Q: What chemical problem does a binder face on this thioredoxin domain-containing protein from Methanosarcina?

A: The site, much of it loops, mixes acidic, basic and nonpolar side chains. A binder has to cover greasy surface while accommodating charges of both signs. All structures and binding effects here are computed, not measured.

Q: The target sequence is: MKRLHKIQDKERVSFSFPLFSKKPLFILTIFCFLLFSSGCTDNSGNEAEFVEVTKDINDSGSGAELVEVTNLSQIDEALTKGPVVLKLGSKGCIPCKEQEEVLSELLPIYQDSASIMLIDIKEYPEFATTFGVRVIPDTCIIEGIEDGKYMYMRQDGSKSSERASARFLGVVDKETLSETLEKALESRNTGE

The starting design, a 64-residue minibinder, is: RQKEIKRIIRKIKAKLKRLKYLLEELEEEEDEETAEIIIEGIEELIETIKKDIKELKENMQELQ

A model of the two together, with the target as the first chain:
Amino acid sequence: MKRLHKIQDKERVSFSFPLFSKKPLFILTIFCFLLFSSGCTDNSGNEAEFVEVTKDINDSGSGAELVEVTNLSQIDEALTKGPVVLKLGSKGCIPCKEQEEVLSELLPIYQDSASIMLIDIKEYPEFATTFGVRVIPDTCIIEGIEDGKYMYMRQDGSKSSERASARFLGVVDKETLSETLEKALESRNTGE
Amino acid sequence: RQKEIKRIIRKIKAKLKRLKYLLEELEEEEDEETAEIIIEGIEELIETIKKDIKELKENMQELQ
């Protein structure tokens, strides 16, 4: 019947979280609402046109689109051709849509050397478990396969079989993704 | 010169936006394991911002 009271003394740190979450949060919620409302009122007939305009602009390309993953073997097949940029998210997730816009900008640049693929974890919750995804959008760059494991490229140019050490949480900018993807491309050309 | 400085600033701004998002997710997260994952993501993001600031300093000294 022994106790570690000294550990309990450090628990008094409870202070900072409760104070923060009570009041100032309201302002952040209003900010998010204002941005969303502005977008919605203006495009009652134009939402379909956004999708079509994107495809029309890219018609001279090989018809490349962001690939939705419905079977994990699609990733393995894509890796025979080049590295894979894999984003996990959902269709109702606003930051996930922002991430897809960034990925769409990368696609015409990299479509001949890499694959850009999407997983919808609401439609395929088993894939969220497979990749250990708890926060979306979640993006990683798979450089290749070694010993039956995916090898993920980190932003610093190192590889790891541990996805948690290499994935990006939240909306990742185009330059960070491009730099990391370029390192994956270089890795395949020199060592693989 | 100004072009490279603007590029670096754009990278920092994007990372600050991502940092804000992760902090908002952390504030609402009730699961301790998920919160720890978000904290690790924040730490990694801050390190990359530090690297960008170092690059910015180097480019600004070249303007002198």

Each variant builds on the best design so far. Does the binder bind the target better with E28K and M60I?

A: Yes, predicted binding is better, and both replacements are kept. The starting design has no reliable placement on the target. Yet neither K28 in the binder's first helix nor I60 in its second makes a lasting contact, so the gain is unexplained and cannot be assigned to either.

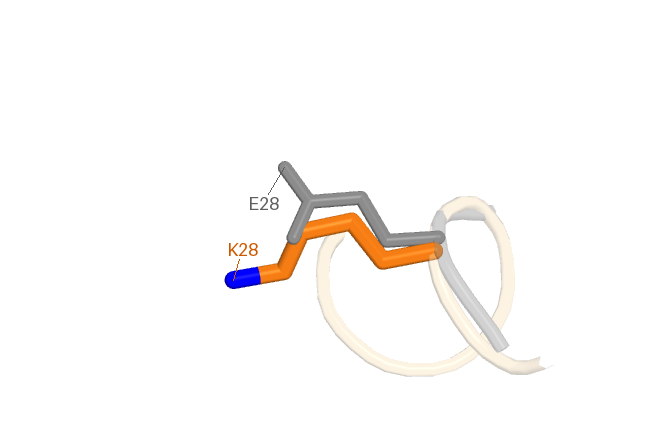
The E28K site, with no target residue near enough to draw; close-ups show old side chains in gray, new ones in orange and target residues in blue. These views use one predicted model apiece and draw its polar contacts as dashes; the text follows the consensus of the predictions, so the two can differ.

Q: Does the D52N variant still hold onto the target as well as before?

A: Yes, about as well in the prediction, and D52 stays. Neither the acid nor the amide engages the target from this second-helix position. As the binder shifts, its K15 gains a hydrogen bond to target T176 while its T48 leaves target Q155.

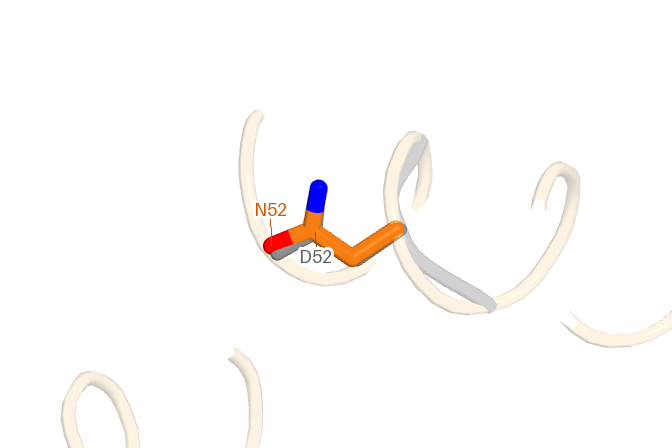
D52N, with the old binder overlaid on the new pose and no target residue nearby.

Q: Does the variant with K15R and E43Y lose affinity?

A: No, predicted affinity is preserved, but without a gain neither is kept. In the first helix, K15 only grazes target Q155, D173 and T176, whereas R15 forms a salt bridge with D173 and a hydrogen bond to T176. Position 43 in the second helix makes no lasting contact either way. Binder T48 slips off Q155, perhaps offsetting the new bonds.

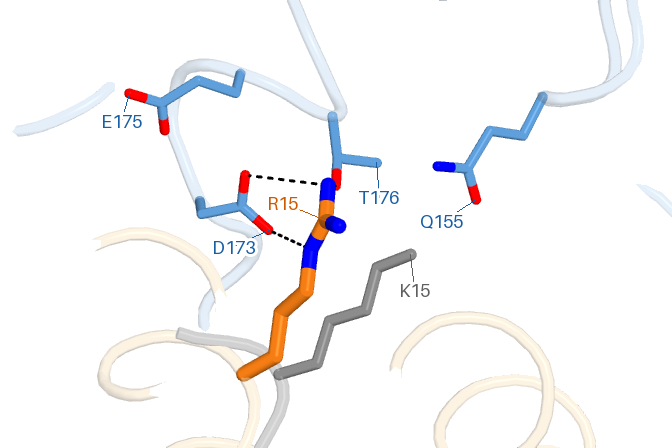
K15R beside target Q155, D173, E175 and T176.

Q: How does R10H affect recognition of the target?

A: Predicted recognition looks essentially the same, so R10 remains. The shorter, mostly neutral histidine gives up this first-helix arginine's salt bridge with target E175, which suggests the pair is dispensable in this design.

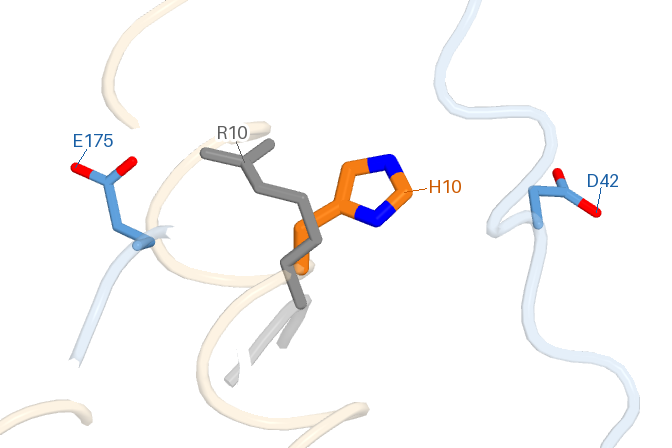
R10H with target D42 and E175.

Q: How would you characterise the impact of K57E on the bound state?

A: The modelled bound state is greatly stabilised, and E57 is carried forward. The binder shifts, but neither residue has a steady target partner from this second-helix position. Reversing the charge might help the lysine-rich binder's own electrostatics, though the contacts offer no explanation.

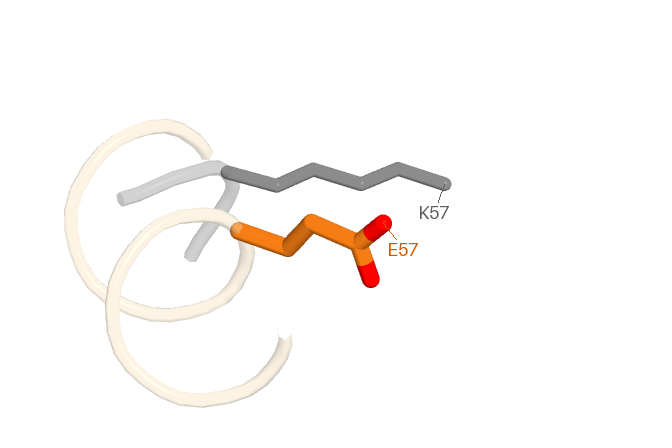
K57E, with no target residue close enough to show.

Q: Does the binder bind better with K50R?

A: No, predicted binding is about the same, and K50 stays. The replacement conserves a positive charge in the second helix, and neither side chain settles against the target.

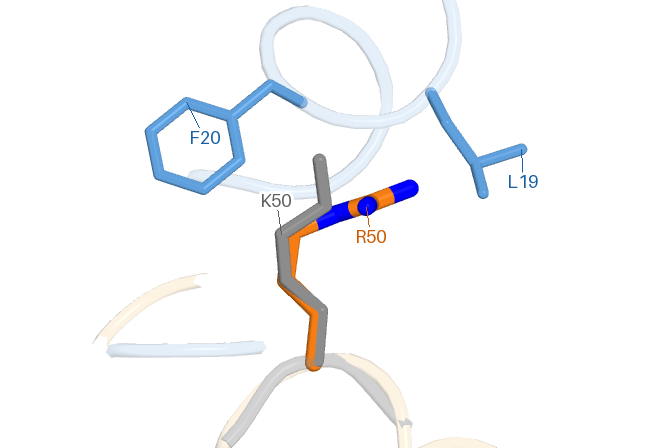
K50R near target L19 and F20, with the old binder overlaid on the new pose.

Q: With E36K and E40D, does the binder hold on as well as before?

A: No, it is predicted to hold on less well, and both are dropped. In the second helix, E36 forms a salt bridge with target K10, which another lysine cannot do. Position 40 has no steady partner before or after. The lost bridge is the likelier cause, although the pairing leaves that open.

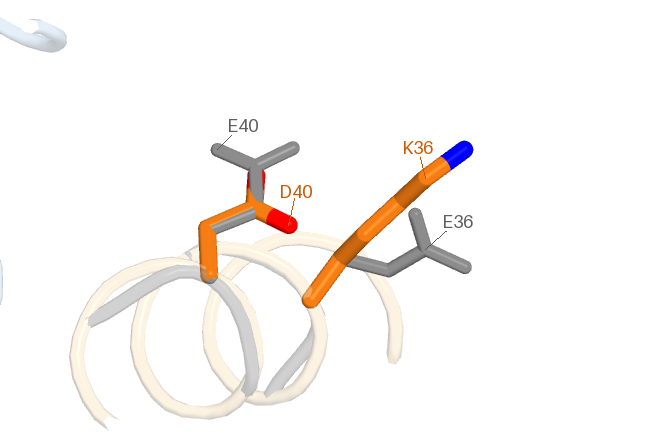
E36K and E40D, with the old binder overlaid on the new pose and no target residue nearby.

Q: Does the I37E variant lose affinity?

A: Yes, predicted affinity falls, so I37 stays. This second-helix isoleucine rests against target R134. Glutamate keeps that contact and adds salt bridges to R134 and R167, while binder R7 comes to lie against target E175. Stripping water from a charge is costly, which may be why nonpolar packing serves better here.

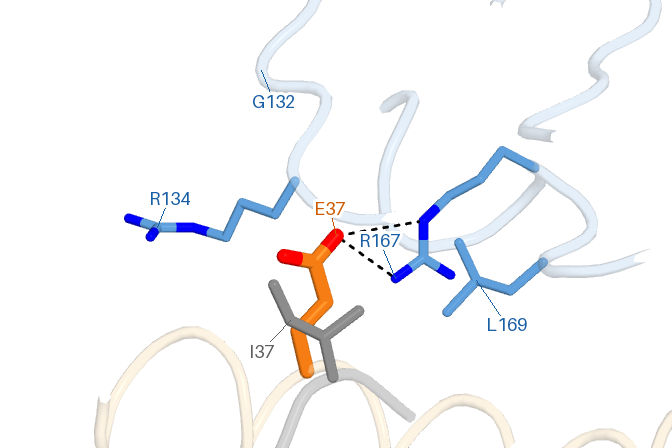
I37E among target G132, R134, R167 and L169.

Q: Could you help me understand the effect of E36L on recognition?

A: Predicted recognition suffers badly, and the variant is set aside. Leucine loses the salt bridge to target K10 and finds no substitute. Both replacements at 36 remove the acid, and this one does so alone, supporting a need for negative charge there.

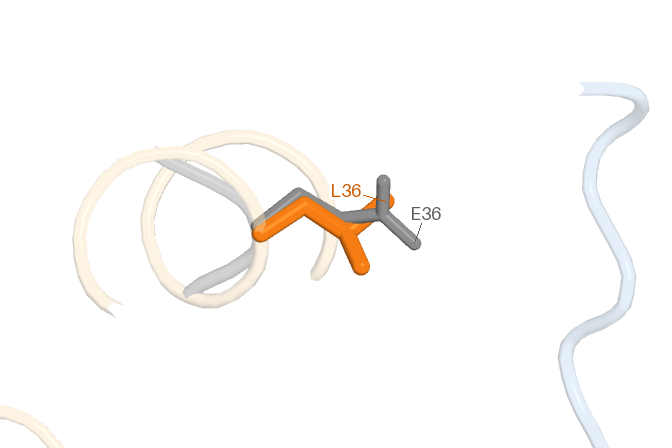
E36L, with the old binder overlaid on the new pose and no target residue nearby.

Q: What do E30R and E33L do to the bound state?

A: The modelled bound state is severely destabilised, and neither is kept. E30, in the loop between the binder's helices, lies against target R3, while E33 in the second helix forms a salt bridge with target R134. The variant has no dependable pose. Removing two acids facing arginines is a plausible cause, but this variant cannot separate them.

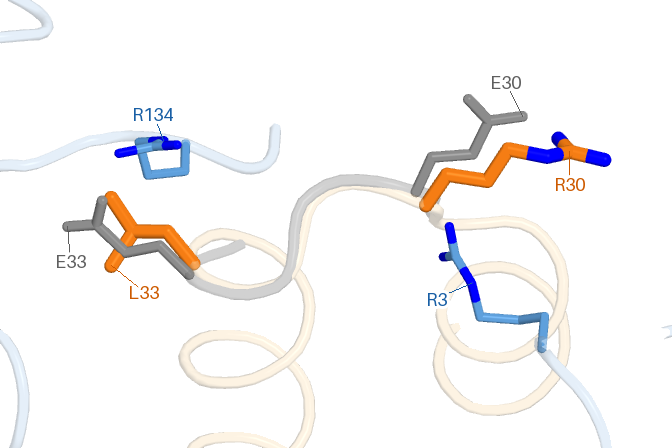
E30R and E33L overlaid on the earlier pose, with target R3 and R134.

Q: Does the binder bind better with E29Y and T34S?

A: No, predicted binding is far worse, so both are discarded. Loop residue E29 only brushes target R3, but T34 in the second helix packs against target R134 and hydrogen-bonds to it. The variant cannot be placed reliably. Serine retains the hydroxyl but lacks threonine's methyl group, which might matter, as might trading the loop's acid for a bulky ring.

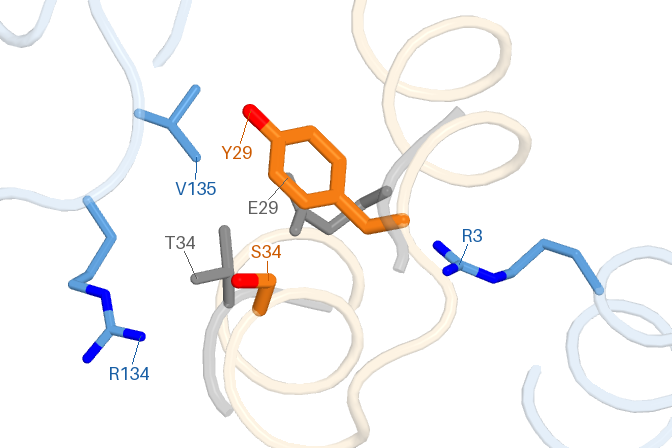
E29Y and T34S overlaid on the earlier pose, with target R3, R134 and V135.

Q: Does the variant with R10K and K20F hold on as well as before?

A: No, its predicted hold is much weaker, and neither is kept. Before these first-helix replacements, R10 pairs with target E175 and K20 has no steady partner; afterwards no convincing pose emerges. The earlier tolerance of histidine at 10 casts suspicion on K20F, but that was in a design without E57.

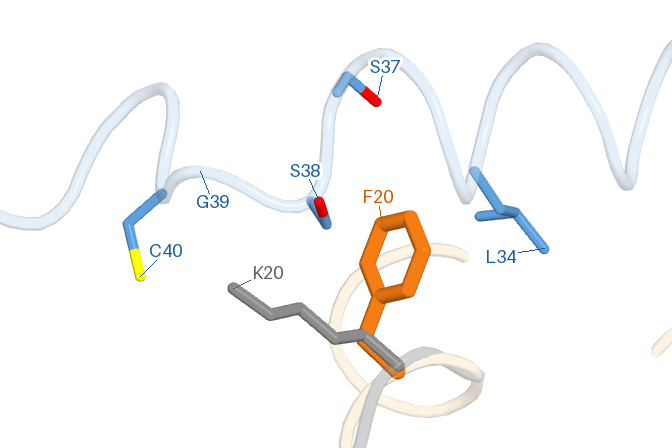
K20F overlaid on the earlier pose, with target L34, S37, S38, G39 and C40.

Q: Does E30R on its own cost affinity?

A: Yes, much of the predicted affinity is lost, so E30 stays. The loop loses its contact with target R3, plausibly because two arginines repel. The binder moves: its I37 leaves target R134, and its L26, E32 and I46 meet target K23, L19 and I30, respectively. E30R is therefore damaging even without E33L.

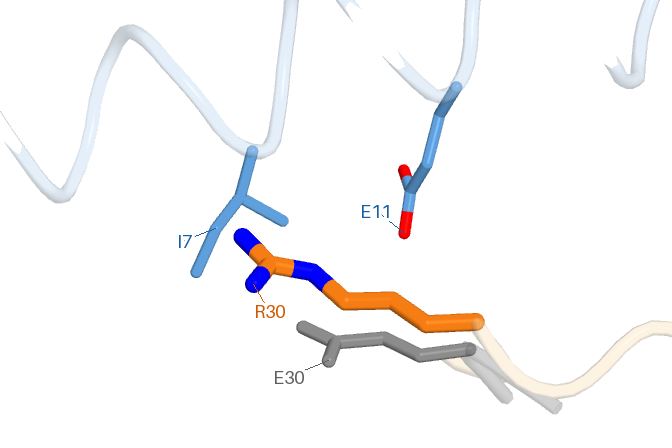
E30R with target I7 and E11, the old binder overlaid on the new pose.

Q: How does D31L affect recognition?

A: Predicted recognition suffers greatly, and D31 is retained. This loop aspartate forms a salt bridge with target R134. Leucine cannot, and the variant has no trustworthy placement, suggesting that this charge pair helps anchor the loop.

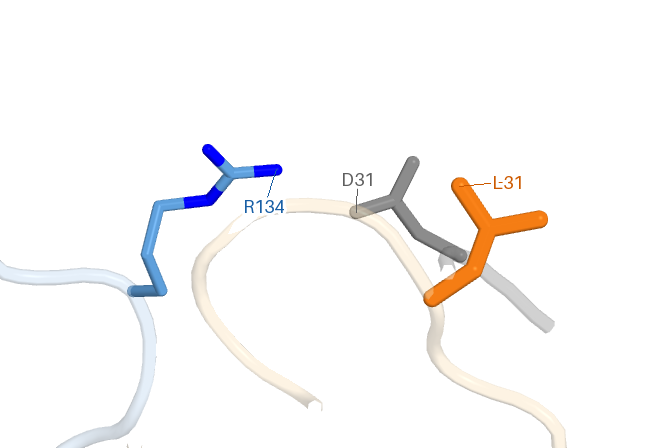
D31L overlaid on the earlier pose, with target R134.

Q: How would you characterise the impact of Y21W on the bound state?

A: The modelled bound state is strongly stabilised, and W21 is carried forward. In the first helix, Y21 packs against target P95 and G170 and hydrogen-bonds to the backbone of I136. Tryptophan gives up that bond, keeps both packing contacts and also reaches V135. Its broader ring probably covers this nonpolar patch more fully.

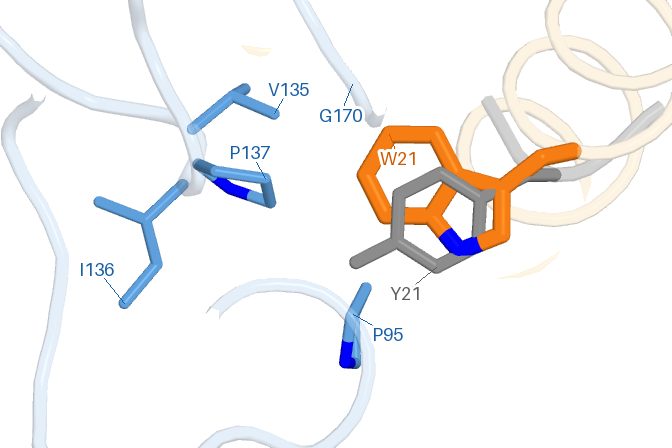
Y21W among target P95, V135, I136, P137 and G170.

Q: Does the binder bind better with L19I?

A: No, predicted binding is far worse, so L19 stays. This first-helix leucine has no steady target contact. Isoleucine reaches target L34, but binder R18 loses its packing on target G170, and binder T48 leaves target Q155. Branching closer to the backbone may disturb how the helices sit.

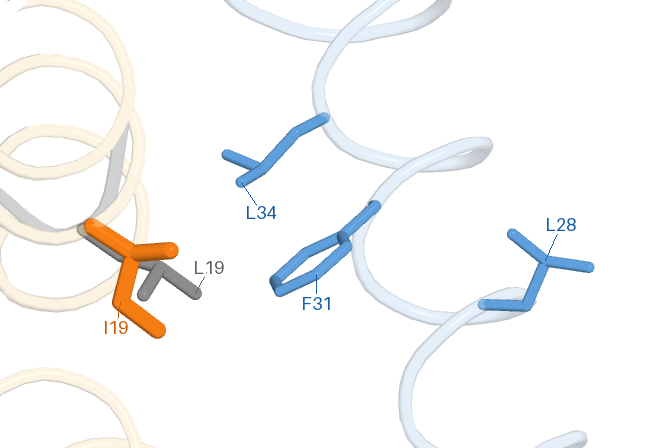
L19I near target L28, F31 and L34.

Q: With A14G and Q61E, does the binder hold on as well as before?

A: Yes, about as well in the prediction, and neither is adopted. A14 in the first helix rests on target D173, which glycine, lacking the methyl group, only skims. Position 61 in the second helix has no steady partner either way. Binder T34 gains packing against target R134, possibly compensating.

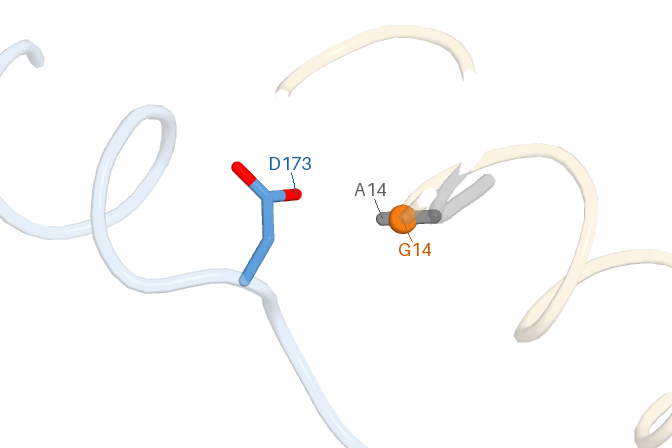
A14G beside target D173.

Q: Which design comes out best overall?

A: The one carrying Y21W, E28K, K57E and M60I, with a confidently modelled interface and far better predicted binding than the start: RQKEIKRIIRKIKAKLKRLKWLLEELEKEEDEETAEIIIEGIEELIETIKKDIKELEENIQELQ

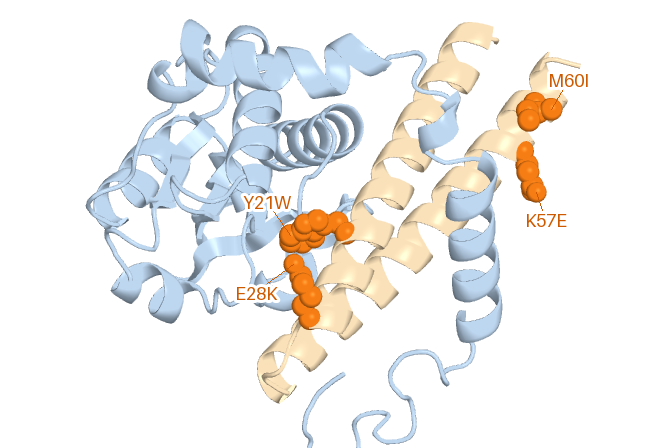
The final complex, with the target pale blue, the binder pale orange and side chains that differ from the start as orange spheres.

Q: What does this target want from a binder?

A: The predictions favor a broad aromatic ring at binder position 21, covering target P95, V135 and G170, and acids at 30, 31 and 36, facing target R3, R134 and K10. Target R134 also meets binder E33, T34 and I37, with isoleucine preferred to an acid at 37.

Binder R7, R10 and K11 supply positive charge opposite target E175 and E179, although R10's bridge appears dispensable in an earlier design. Binder R18 hydrogen-bonds to the backbone of target L169 and lies along G170 to V172. Binder A14, L16, I38 and T48 add packing against target D173, F31, V135 and Q155, respectively. Without steady target contacts, leucine at 19 and glutamate at 57 are still favored.

The predictions argue against removing the acids at 30, 31 or 36, and against trading established packing for a new contact or an extra salt bridge.